# Design review of an antibody Fv against a Tessaracoccus cupredoxin-like protein

The target was a cupredoxin-like domain-containing protein from Tessaracoccus.

Target sequence: MRRLLVLLTAMLSVGCTAPTADPVTVELDVPEAGIAQPLEQHVDLGAEVTLRITSAVDDELHVHGYELHIVTPAGETVEEVFEADMSGSYEIESHQAGQVYMNLIVS

Starting Fv, with VH and VL each numbered sequentially: VH: QVQLVQSGAEVKKPGASVKVSCKASGYTFTDYTIHWVRQAPGQGLEWMGRIDAKYSLIKYAPRLQDRVTMTRDTSTSTVYMELSSLRSEDTAVYYCARLTSTGEEAYWGQGTTVTVSS VL: DVVMTQSPLSLPVTLGQPASISCKSSQSLLRSVGRRYLHWFQQRPGQSPRRLIYKLSNRASGVPDRFSGSGSGTDFTLKISRVEAEDVGVYYCMQSLRTPPTFGQGTRLEIK

Structure prediction before any mutation:
């Protein structure tokens, strides 16, 4: 009943989607030795996140849950964007090292 | 190879509930998020929600959030979607899918036909 | 929600001729890194959707080079340079930048 009226209103407002949090850039600089202890990085739920990565070695990083697969050629800075729309802790794992480099905390 | 195998077709009456399963194989189940997407006859695809298999963190489509429940069982590598208070407009093929935000991978289940009729 | 609008919804094409499908988003899909989280799926009759094009213009593995994607901020196009019988099906665009991810209505491609 009331949700039916809200649905009609939502259809009228489809083109008015607003961000739920300010954009943020998360930097991840990986030295040749890798990162032995995972970094901890918090972002606000709903933020547009730019993940900016520079790796000393050729690698592929996997952002679990958000399912980004990021090829990082040695010495190049690469960037990928996603909306952090799931609360929780999500691992960013190096394919080359088989290790977690960062825990991304969304809340 | 990645496979998502869904439970079989269901015929339900209005007001009932349906629970569709999606069994994953060929990858580490807890490393990925499973999405549910449905397709009414002759219609396009509608995203229903997603569940993070590792943490059981869930996001539902706002239009369905009062009627949909998603769960997972890590011991069987299975995700479940339950839709309650069924209506005739819920007649659709229901898909589970393993999708990445950047589009590099997409794996779809075979679909589960749910028919809601009196 | 980001509304994805496809045109045409029905596309009869003569075998061997080109086809073009438009997808328009209600919001720009470009962000600070200038990236285009716009994807195309193909659904053949009786099958699940499959990935066709990802990130605007990258062909998925096994997709023939007669398929190409292009576009800008809000306007996107899927092209098939020479339609073959196996191309019959429904084509969907999808955006994955904003939650919820959303699909176009689909374009049904048929051989006339």
């Amino acid at each position: 009943m009331r949700r039916l009226l809200v649905l009609l209103t939502a259809m009228l407002s489809v083109g008015c989607t607003a961000p739920t949090a300010d954009p943020v850039t998360v930097e991840l600089d990986v030295p040749e030795a890798g990162i032995a202890q995972p970094l901890e990085q918090h972002v606000d739920l709903g933020a547009e996140v730019t993940l900016r990565i520079t790796s000393a070695v050729d690698d592929e990083l996997h952002v679990h849950g958000y399912e980004l697969h990021i090829v990082t050629p040695a010495g190049e800075t690469v960037e990928e964007v996603f909306e952090a729309d799931m609360s929780g802790s999500y691992e960013i794992e190096s394919h080359q090292a088989g290790q977690v480099y960062m825990n991304l905390i969304v809340s | 190879q990645v496979q998502l195998v869904q439970s079989g077709a269901e015929v339900k009456k209005p007001g009932a509930s349906v629970k569709v399963s999606c069994k994953a194989s060929g990858y580490t189940f807890t490393d990925y998020t499973i999405h549910w997407v449905r397709q009414a006859p002759g219609q396009g695809l509608e995203w229903m929600g997603r569940i993070d298999a590792k943490y059981s963190l869930i996001k539902y489509a706002p239009r369905l959030q009062d009627r949909v429940t998603m769960t997972r069982d890590t011991s069987t590598s299975t995700v479940y979607m339950e839709l309650s208070s069924l209506r005739s407009e819920d007649t659709a093929v229901y898909y589970c899918a393993r999708l990445t935000s950047t589009g590099e991978e997409a794996y779809w289940g075979q679909g589960t036909t749910v028919t809601v009729s009196s | 929600d980001v509304v994805m609008t496809q045109s045409p919804l029905s596309l009869p094409v003569t075998l061997g001729q080109p086809a073009s499908i438009s997808c328009k988003s209600s919001q720009s899909l470009l962000r600070s890194v200038g990236r285009r989280y716009l994807h195309w799926f193909q659904q053949r009759p009786g099958q699940s959707p499959r990935r066709l094009i990802y990130k605007l213009s990258n062909r998925a593995s096994g997709v023939p080079d007669r398929f190409s994607g292009s576009g800008s901020g809000t306007d996107f196009t899927l092209k098939i340079s020479r339609v073959e019988a196996e191309d019959v099906g429904v084509y969907y665009c999808m955006q994955s930048l904003r939650t919820p991810p959303t699909f176009g209505q689909g374009t049904r491609l048929e051989i006339k």

All structures and binding effects described here were predicted by computation, and none was measured.

## CDR-H2 and the light-chain loops

Trial 1 set VH Asp52Met with VL Thr99Tyr against the starting template: predicted binding was far weaker. VH Asp52, in CDR-H2, had made no steady contact, while VL Thr99, in CDR-L3, had rested against target Asp85 and hydrogen-bonded to it. The variant could not be placed reliably on the target, so its contacts were unknown. Either larger side chain may have crowded the interface, or the hydrogen bond may have been missed.

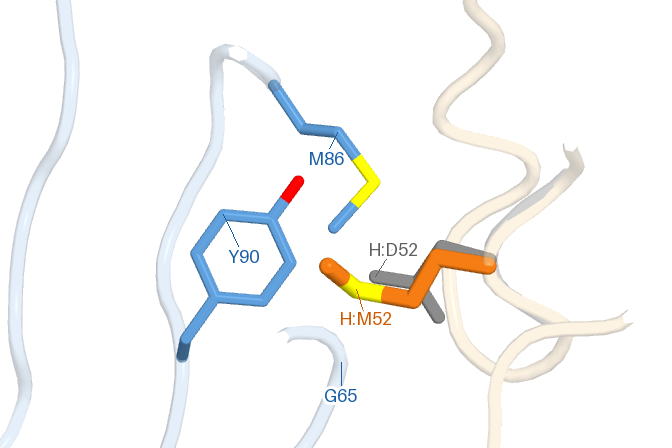
VH Asp52Met is overlaid on the template's pose near target Gly65, Met86 and Tyr90, with the old side chain gray, the new one orange and the target's residues blue. The close-ups each come from a single predicted structure, whose polar contacts are dashed; only those that persist from model to model count as bonds in the text.

Under VL Val33Ile and VL Leu97Asp, in trial 2, predicted affinity fell steeply. VL Val33, in CDR-L1, had leaned on target Glu79, and VL Leu97, in CDR-L3, had lacked a steady partner. No dependable pose emerged. Isoleucine added only one carbon, so the likelier culprit was the aspartate, which brought negative charge to a light chain facing several acidic target residues.

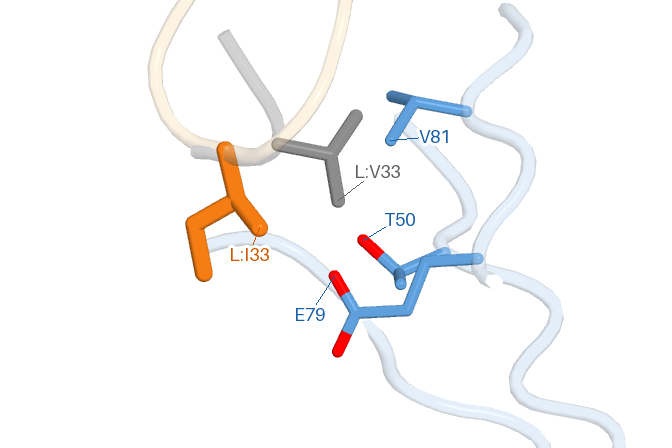
VL Val33Ile is shown with target Thr50, Glu79 and Val81.

## CDR-H3 and the strand around target His69

In trial 3, the predicted outcome of VH Thr100Leu with VL Arg31Lys was a complex about as stable as before, and the template was kept. VH Thr100, in CDR-H3, had touched target Glu67 and His69; leucine retained only His69. VL Arg31, in CDR-L1, had lain against target Glu48 and formed a salt bridge with it, whereas the shorter lysine found no steady contact. That bridge appeared dispensable here, unless the leucine made up for its loss.

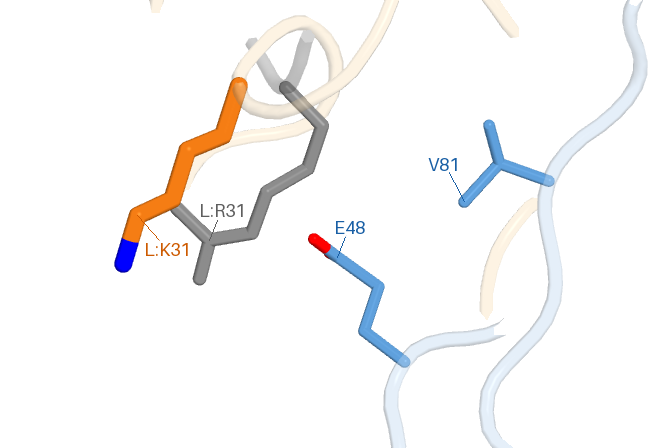
VL Arg31Lys is shown with target Glu48 and Val81.

Trial 4 evaluated VH Thr100Arg with VL Arg98Ala, and the result was predicted to be a far looser binder than the template. VL Arg98, in CDR-L3, had only grazed target Glu83, and the variant had no trustworthy pose. Arginine at VH 100 could in principle have paired with target Glu67, but it may have been too long for a site that had accepted threonine and leucine. Removing a positive charge near target Glu83 may also have contributed.

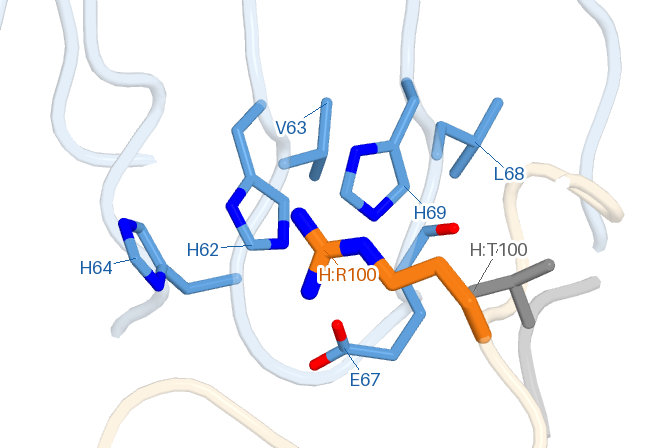
VH Thr100Arg is overlaid on the template's pose among target His62, His64, Glu67 and His69.

## CDR-H1, CDR-L1 and neighboring CDR-H2 positions

The trial 5 variant, VH Thr33Leu with VL Tyr37Gly, gave a large loss of predicted affinity. VH Thr33, in CDR-H1, had just brushed target Gly65 and Glu67. VL Tyr37, in CDR-L1, had hydrogen-bonded to target Glu80 and the Val81 backbone while packing against Val81. The variant's placement was uncertain, but glycine had no ring or hydroxyl to offer, which could have explained the loss even without the bulkier leucine.

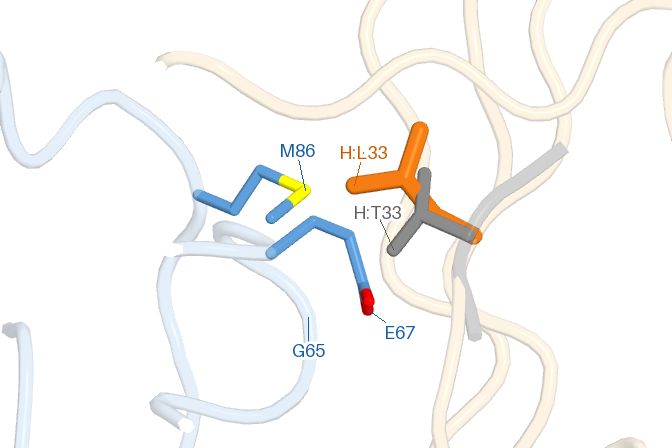
VH Thr33Leu is overlaid on the template's pose beside target Gly65, Glu67 and Met86.

Swapping in VH Thr33Tyr and VL Arg31Tyr, in trial 6, left the Fv a far weaker predicted binder. Aromatic rings replaced both the small threonine near target Gly65 and the arginine that had bridged to target Glu48, and no convincing pose resulted. Since trial 3 had lost that bridge without evident cost, added bulk was the more plausible cause.

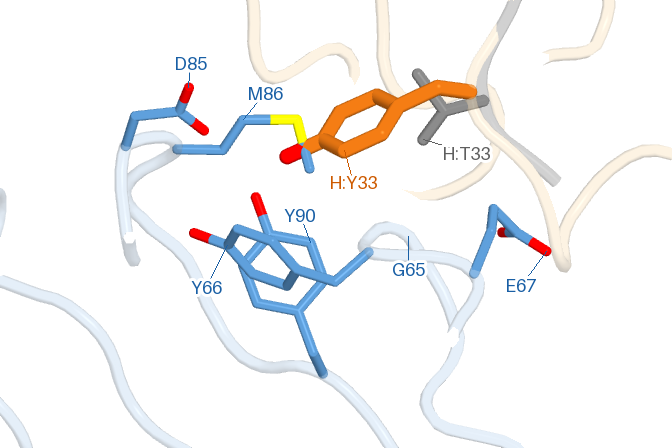
VH Thr33Tyr is overlaid on the template's pose with target Gly65, Tyr66, Glu67 and Met86.

Trial 7 compared VH Asp31Thr plus VL Gln27Asn with the template: predicted binding was weaker. VH Asp31, in CDR-H1, had rested on target His64; threonine instead touched target His95 and made a backbone hydrogen bond with His62. VL 27, in CDR-L1, had no steady contact either way. Elsewhere, VL Arg35 and VL Arg98 settled against target Glu80 and Glu83, respectively. These contacts did not explain the decline.

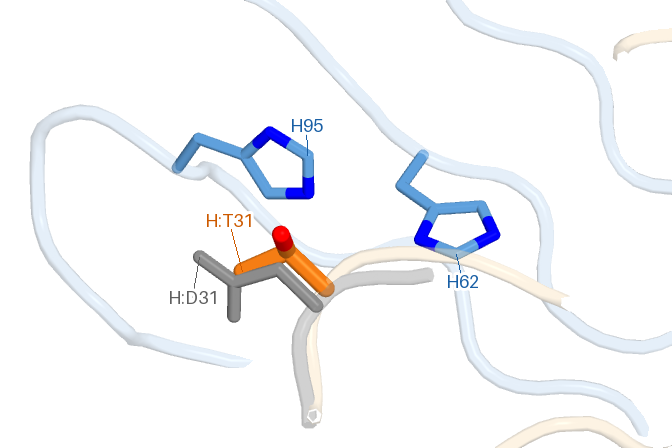
VH Asp31Thr is shown with target His62 and His95, with the old binder overlaid on the new pose.

Under VH Asp31Gly and VH Thr33Tyr, in trial 8, modelled affinity dropped sharply. Glycine removed the side chain beside target His64 and may have made CDR-H1 more flexible, while tyrosine again put a ring where threonine had skimmed target Gly65 and Glu67. With no reliable pose, the new contacts could not be read.

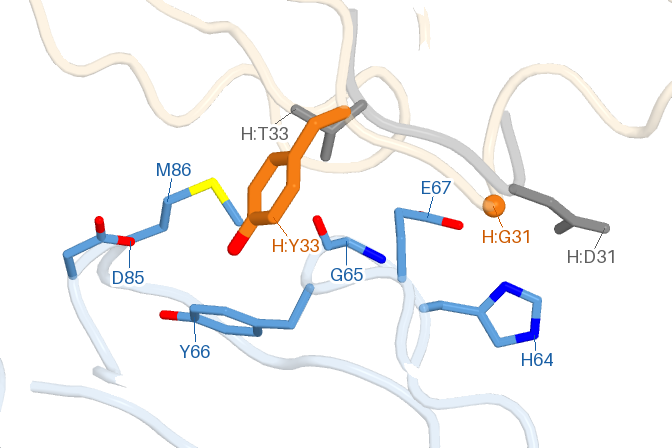
VH Asp31Gly and VH Thr33Tyr are overlaid on the template's pose near target His64, Gly65, Tyr66 and Glu67.

In trial 9, the computed outcome of VH Tyr55Arg with VL Arg31Ile was a greatly destabilized complex. VH Tyr55, in CDR-H2, had lightly touched target Ser89 and Glu91. Arginine offered that glutamate a complementary charge, yet the variant found no clear seat on the target. Losing the flat ring may have mattered, as may putting a branched hydrocarbon opposite target Glu48 in place of a salt bridge.

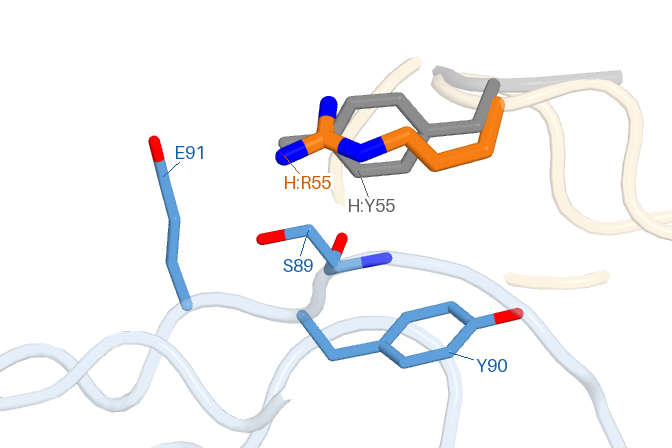
VH Tyr55Arg is overlaid on the template's pose beside target Ser89, Tyr90 and Glu91.

Trial 10 evaluated VH Thr33Leu with VH Ala53Pro, and this Fv was expected to bind far more loosely than the template. VH Ala53, in CDR-H2, had made no steady contact, but proline's constrained backbone could have distorted the loop. Leucine may have been too large for the space near target Gly65 and Glu67. The pose was too uncertain to settle either idea, and the starting design remained the template.

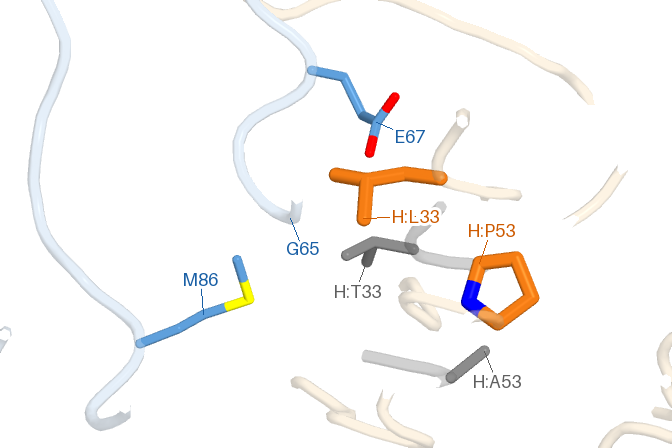
VH Thr33Leu and VH Ala53Pro are shown with target Gly65, Glu67 and Met86.

The trial 11 variant, VH Thr33Asp with VL Arg35Leu, gave a gain in predicted affinity and became the template. Where threonine had made only glancing contact, aspartate packed against target Glu67 and formed a backbone hydrogen bond with it, despite their like charges. In CDR-L1, VL Arg35 had lacked a steady partner, while leucine lay against target Glu80. VH Thr102 also gained a hydrogen bond to the target His69 backbone, and VL Arg31 a salt bridge to target Glu83. A closer fit may have outweighed the repulsion, though neither change could be credited alone.

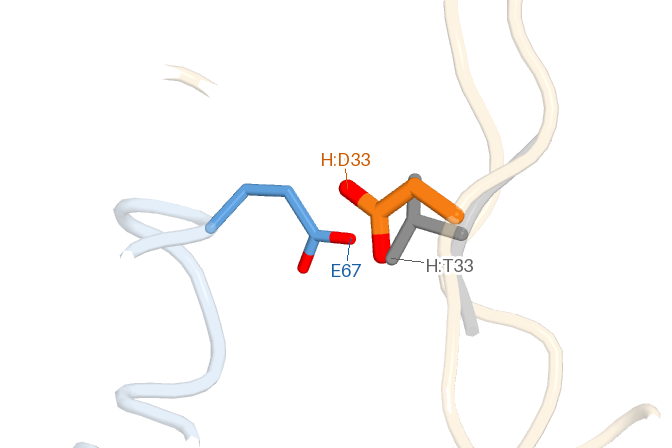
VH Thr33Asp is shown with target Glu67, with the old binder overlaid on the new pose.

## The heavy-chain loops around target His64

Swapping in VH Leu57Ile and VH Ser101Asn, in trial 12, left the Fv a stronger predicted binder, and both changes were carried forward. In the template, VH Leu57 of CDR-H2 had rested on target His64; isoleucine, which branches nearer the backbone, touched Gly65 too. VH Ser101, in CDR-H3, had hydrogen-bonded to the target backbone at Tyr66 and Glu67. The longer asparagine engaged further along, packing against target Leu68 and bonding to the His69 backbone.

Other contacts shifted as well. VH Asp33 gained a hydrogen bond to target His69, VH Asp52 met target Glu67, and VL Arg36 bonded to the target Glu79 backbone. VH Thr102 lost its bond to target His69, VL Arg31 stopped packing against target Glu48, and VH Glu104 no longer sat close to the like-charged target Glu80. The benefit may therefore have been spread across the interface.

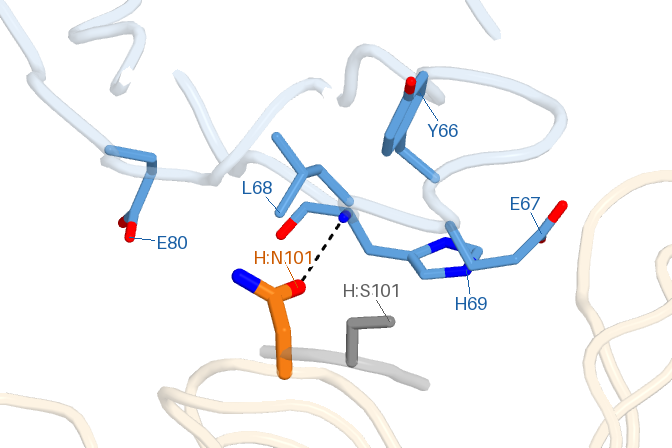
VH Ser101Asn is shown with target Tyr66, Glu67, Leu68 and His69.

Trial 13 set VH Asp31His with VH Ile57Asn against this template: predicted binding was weaker. VH Asp31 had made backbone hydrogen bonds with target His62 and His95. Histidine kept the His62 bond and the packing against His95, and removed a like-charge pairing with target Glu93, but lost the His95 bond. Asparagine at VH 57 touched target Gly65 but no longer His64, and VH Asp33 lost its bond to target His69. A polar amide was plausibly a poorer cover for the target His64 ring than isoleucine.

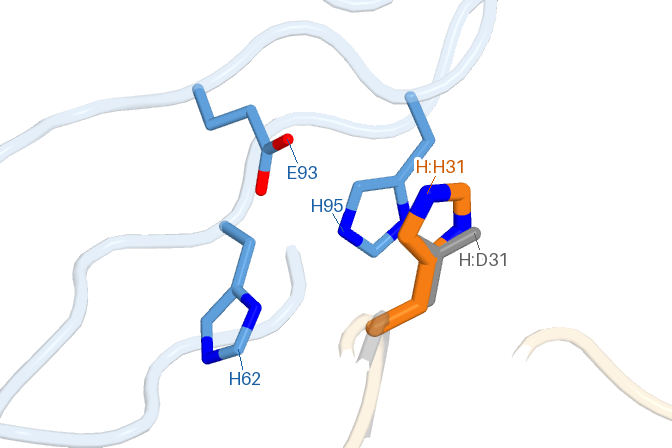
VH Asp31His is shown with target His62, Glu93 and His95.

Under VH Asp33Tyr and VH Tyr55Leu, in trial 14, predicted affinity moved far downward. VH Asp33 had touched target Glu67 and bonded to His69, while VH Tyr55 had lain against target His64 and Glu91 and hydrogen-bonded to the latter. The variant could not be positioned with confidence. Leucine lacked the hydroxyl for that bond, and tyrosine at VH 33 may again have been too bulky.

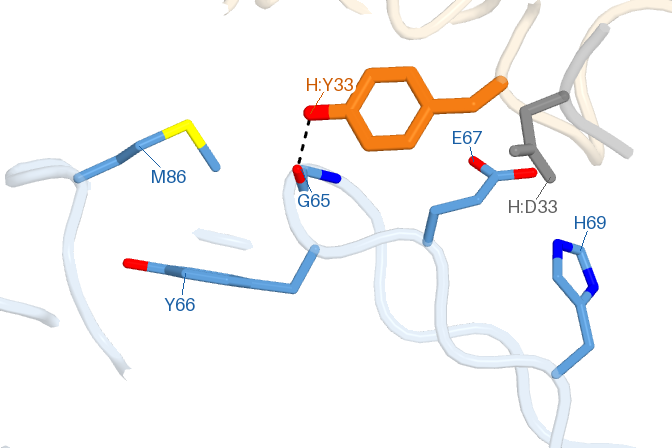
VH Asp33Tyr is shown with target Gly65, Tyr66, Glu67 and His69.

## CDR-H3, CDR-L3 and the strand around target Val81

In trial 15, the predicted outcome of VH Glu104Pro with VL Leu97Phe was a more stable complex, and the variant became the template. VH Glu104, in CDR-H3, had only grazed target Val71; proline made no steady contact, but removed a negative charge facing an acidic target and may have stiffened the loop. VL Leu97 had lacked steady contact, whereas phenylalanine spread across target Glu48, Val81, Phe82 and Glu83. That packing was a plausible source of the gain, although the trial did not isolate it.

VL Ser32 also bonded to target Glu48, and contacts returned between VH Thr102 and the target His69 backbone and between VL Leu35 and target Glu80. VH Asn101 lost its hold on target Leu68 and His69, as did VL Val33 on target Val81.

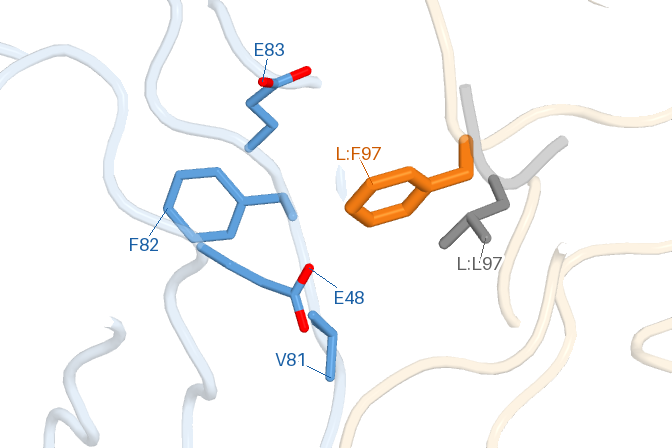
VL Leu97Phe is shown with target Glu48, Val81, Phe82 and Glu83.

Trial 16 evaluated VH Asn101Phe with VL Phe97Trp, and the result was modelled as a looser binder than the template. VH Asn101 had brushed target Glu67 and Leu68, and phenylalanine there found no steady partner. Tryptophan at VL 97 covered the same target residues as before, but VL Arg31 came away from target Val81 and VL Val33 from target Glu79. The larger ring may have nudged CDR-L1 aside, though the VH change could also have been responsible.

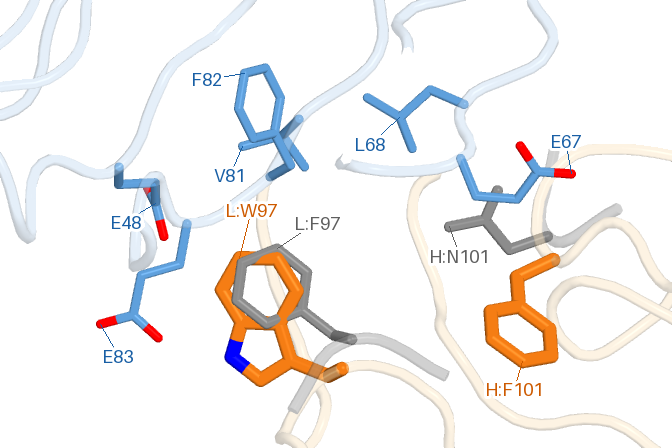
VL Phe97Trp and VH Asn101Phe are shown with target Glu48, Glu67, Leu68, Val81, Phe82 and Glu83.

## The whole interface

The trial 15 design ranked best overall, with a confidently modelled interface and far stronger predicted binding than the start. It carried VH Thr33Asp, Leu57Ile, Ser101Asn and Glu104Pro, together with VL Arg35Leu and Leu97Phe.

Final Fv: VH: QVQLVQSGAEVKKPGASVKVSCKASGYTFTDYDIHWVRQAPGQGLEWMGRIDAKYSIIKYAPRLQDRVTMTRDTSTSTVYMELSSLRSEDTAVYYCARLTNTGPEAYWGQGTTVTVSS VL: DVVMTQSPLSLPVTLGQPASISCKSSQSLLRSVGLRYLHWFQQRPGQSPRRLIYKLSNRASGVPDRFSGSGSGTDFTLKISRVEAEDVGVYYCMQSFRTPPTFGQGTRLEIK

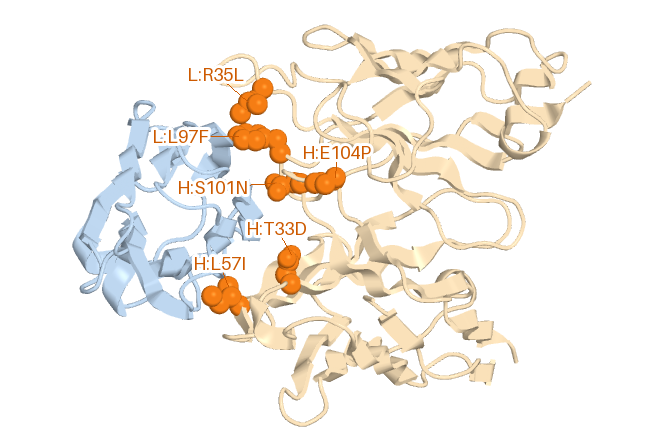
The final complex is shown with the target pale blue, the binder pale orange and the side chains that differ from the start as orange spheres.

On the heavy chain, the predictions favored a close fit around target His62 to His69: aspartates at VH 31, 33 and 52, a tyrosine at VH 55 able to pack and hydrogen-bond, and a branched hydrophobic residue at VH 57. VH Tyr32, Thr100 and Thr102 gathered around target His69. On the light chain, they favored leucine at VL 35, tyrosine at VL 37 and phenylalanine at VL 97 along target Glu80 to Glu83. Basic residues met the surrounding acids, with VH Lys54 and Lys59 bridging to target Glu93 and Asp85, and VL Arg31, Lys55 and Arg98 to target Glu48, Glu80 and Glu83.

The predictions argued most consistently against leucine or tyrosine at VH 33, each of which accompanied a large loss whatever its partner. They also cautioned against an acid at VL 97, stripping the side chain from VL 37, and adding arginine at VH 55 or 100 merely because a glutamate lay nearby. Every trial paired its changes, so these preferences remained inferences, but together they favored side chains that fit the available space over charge matching alone.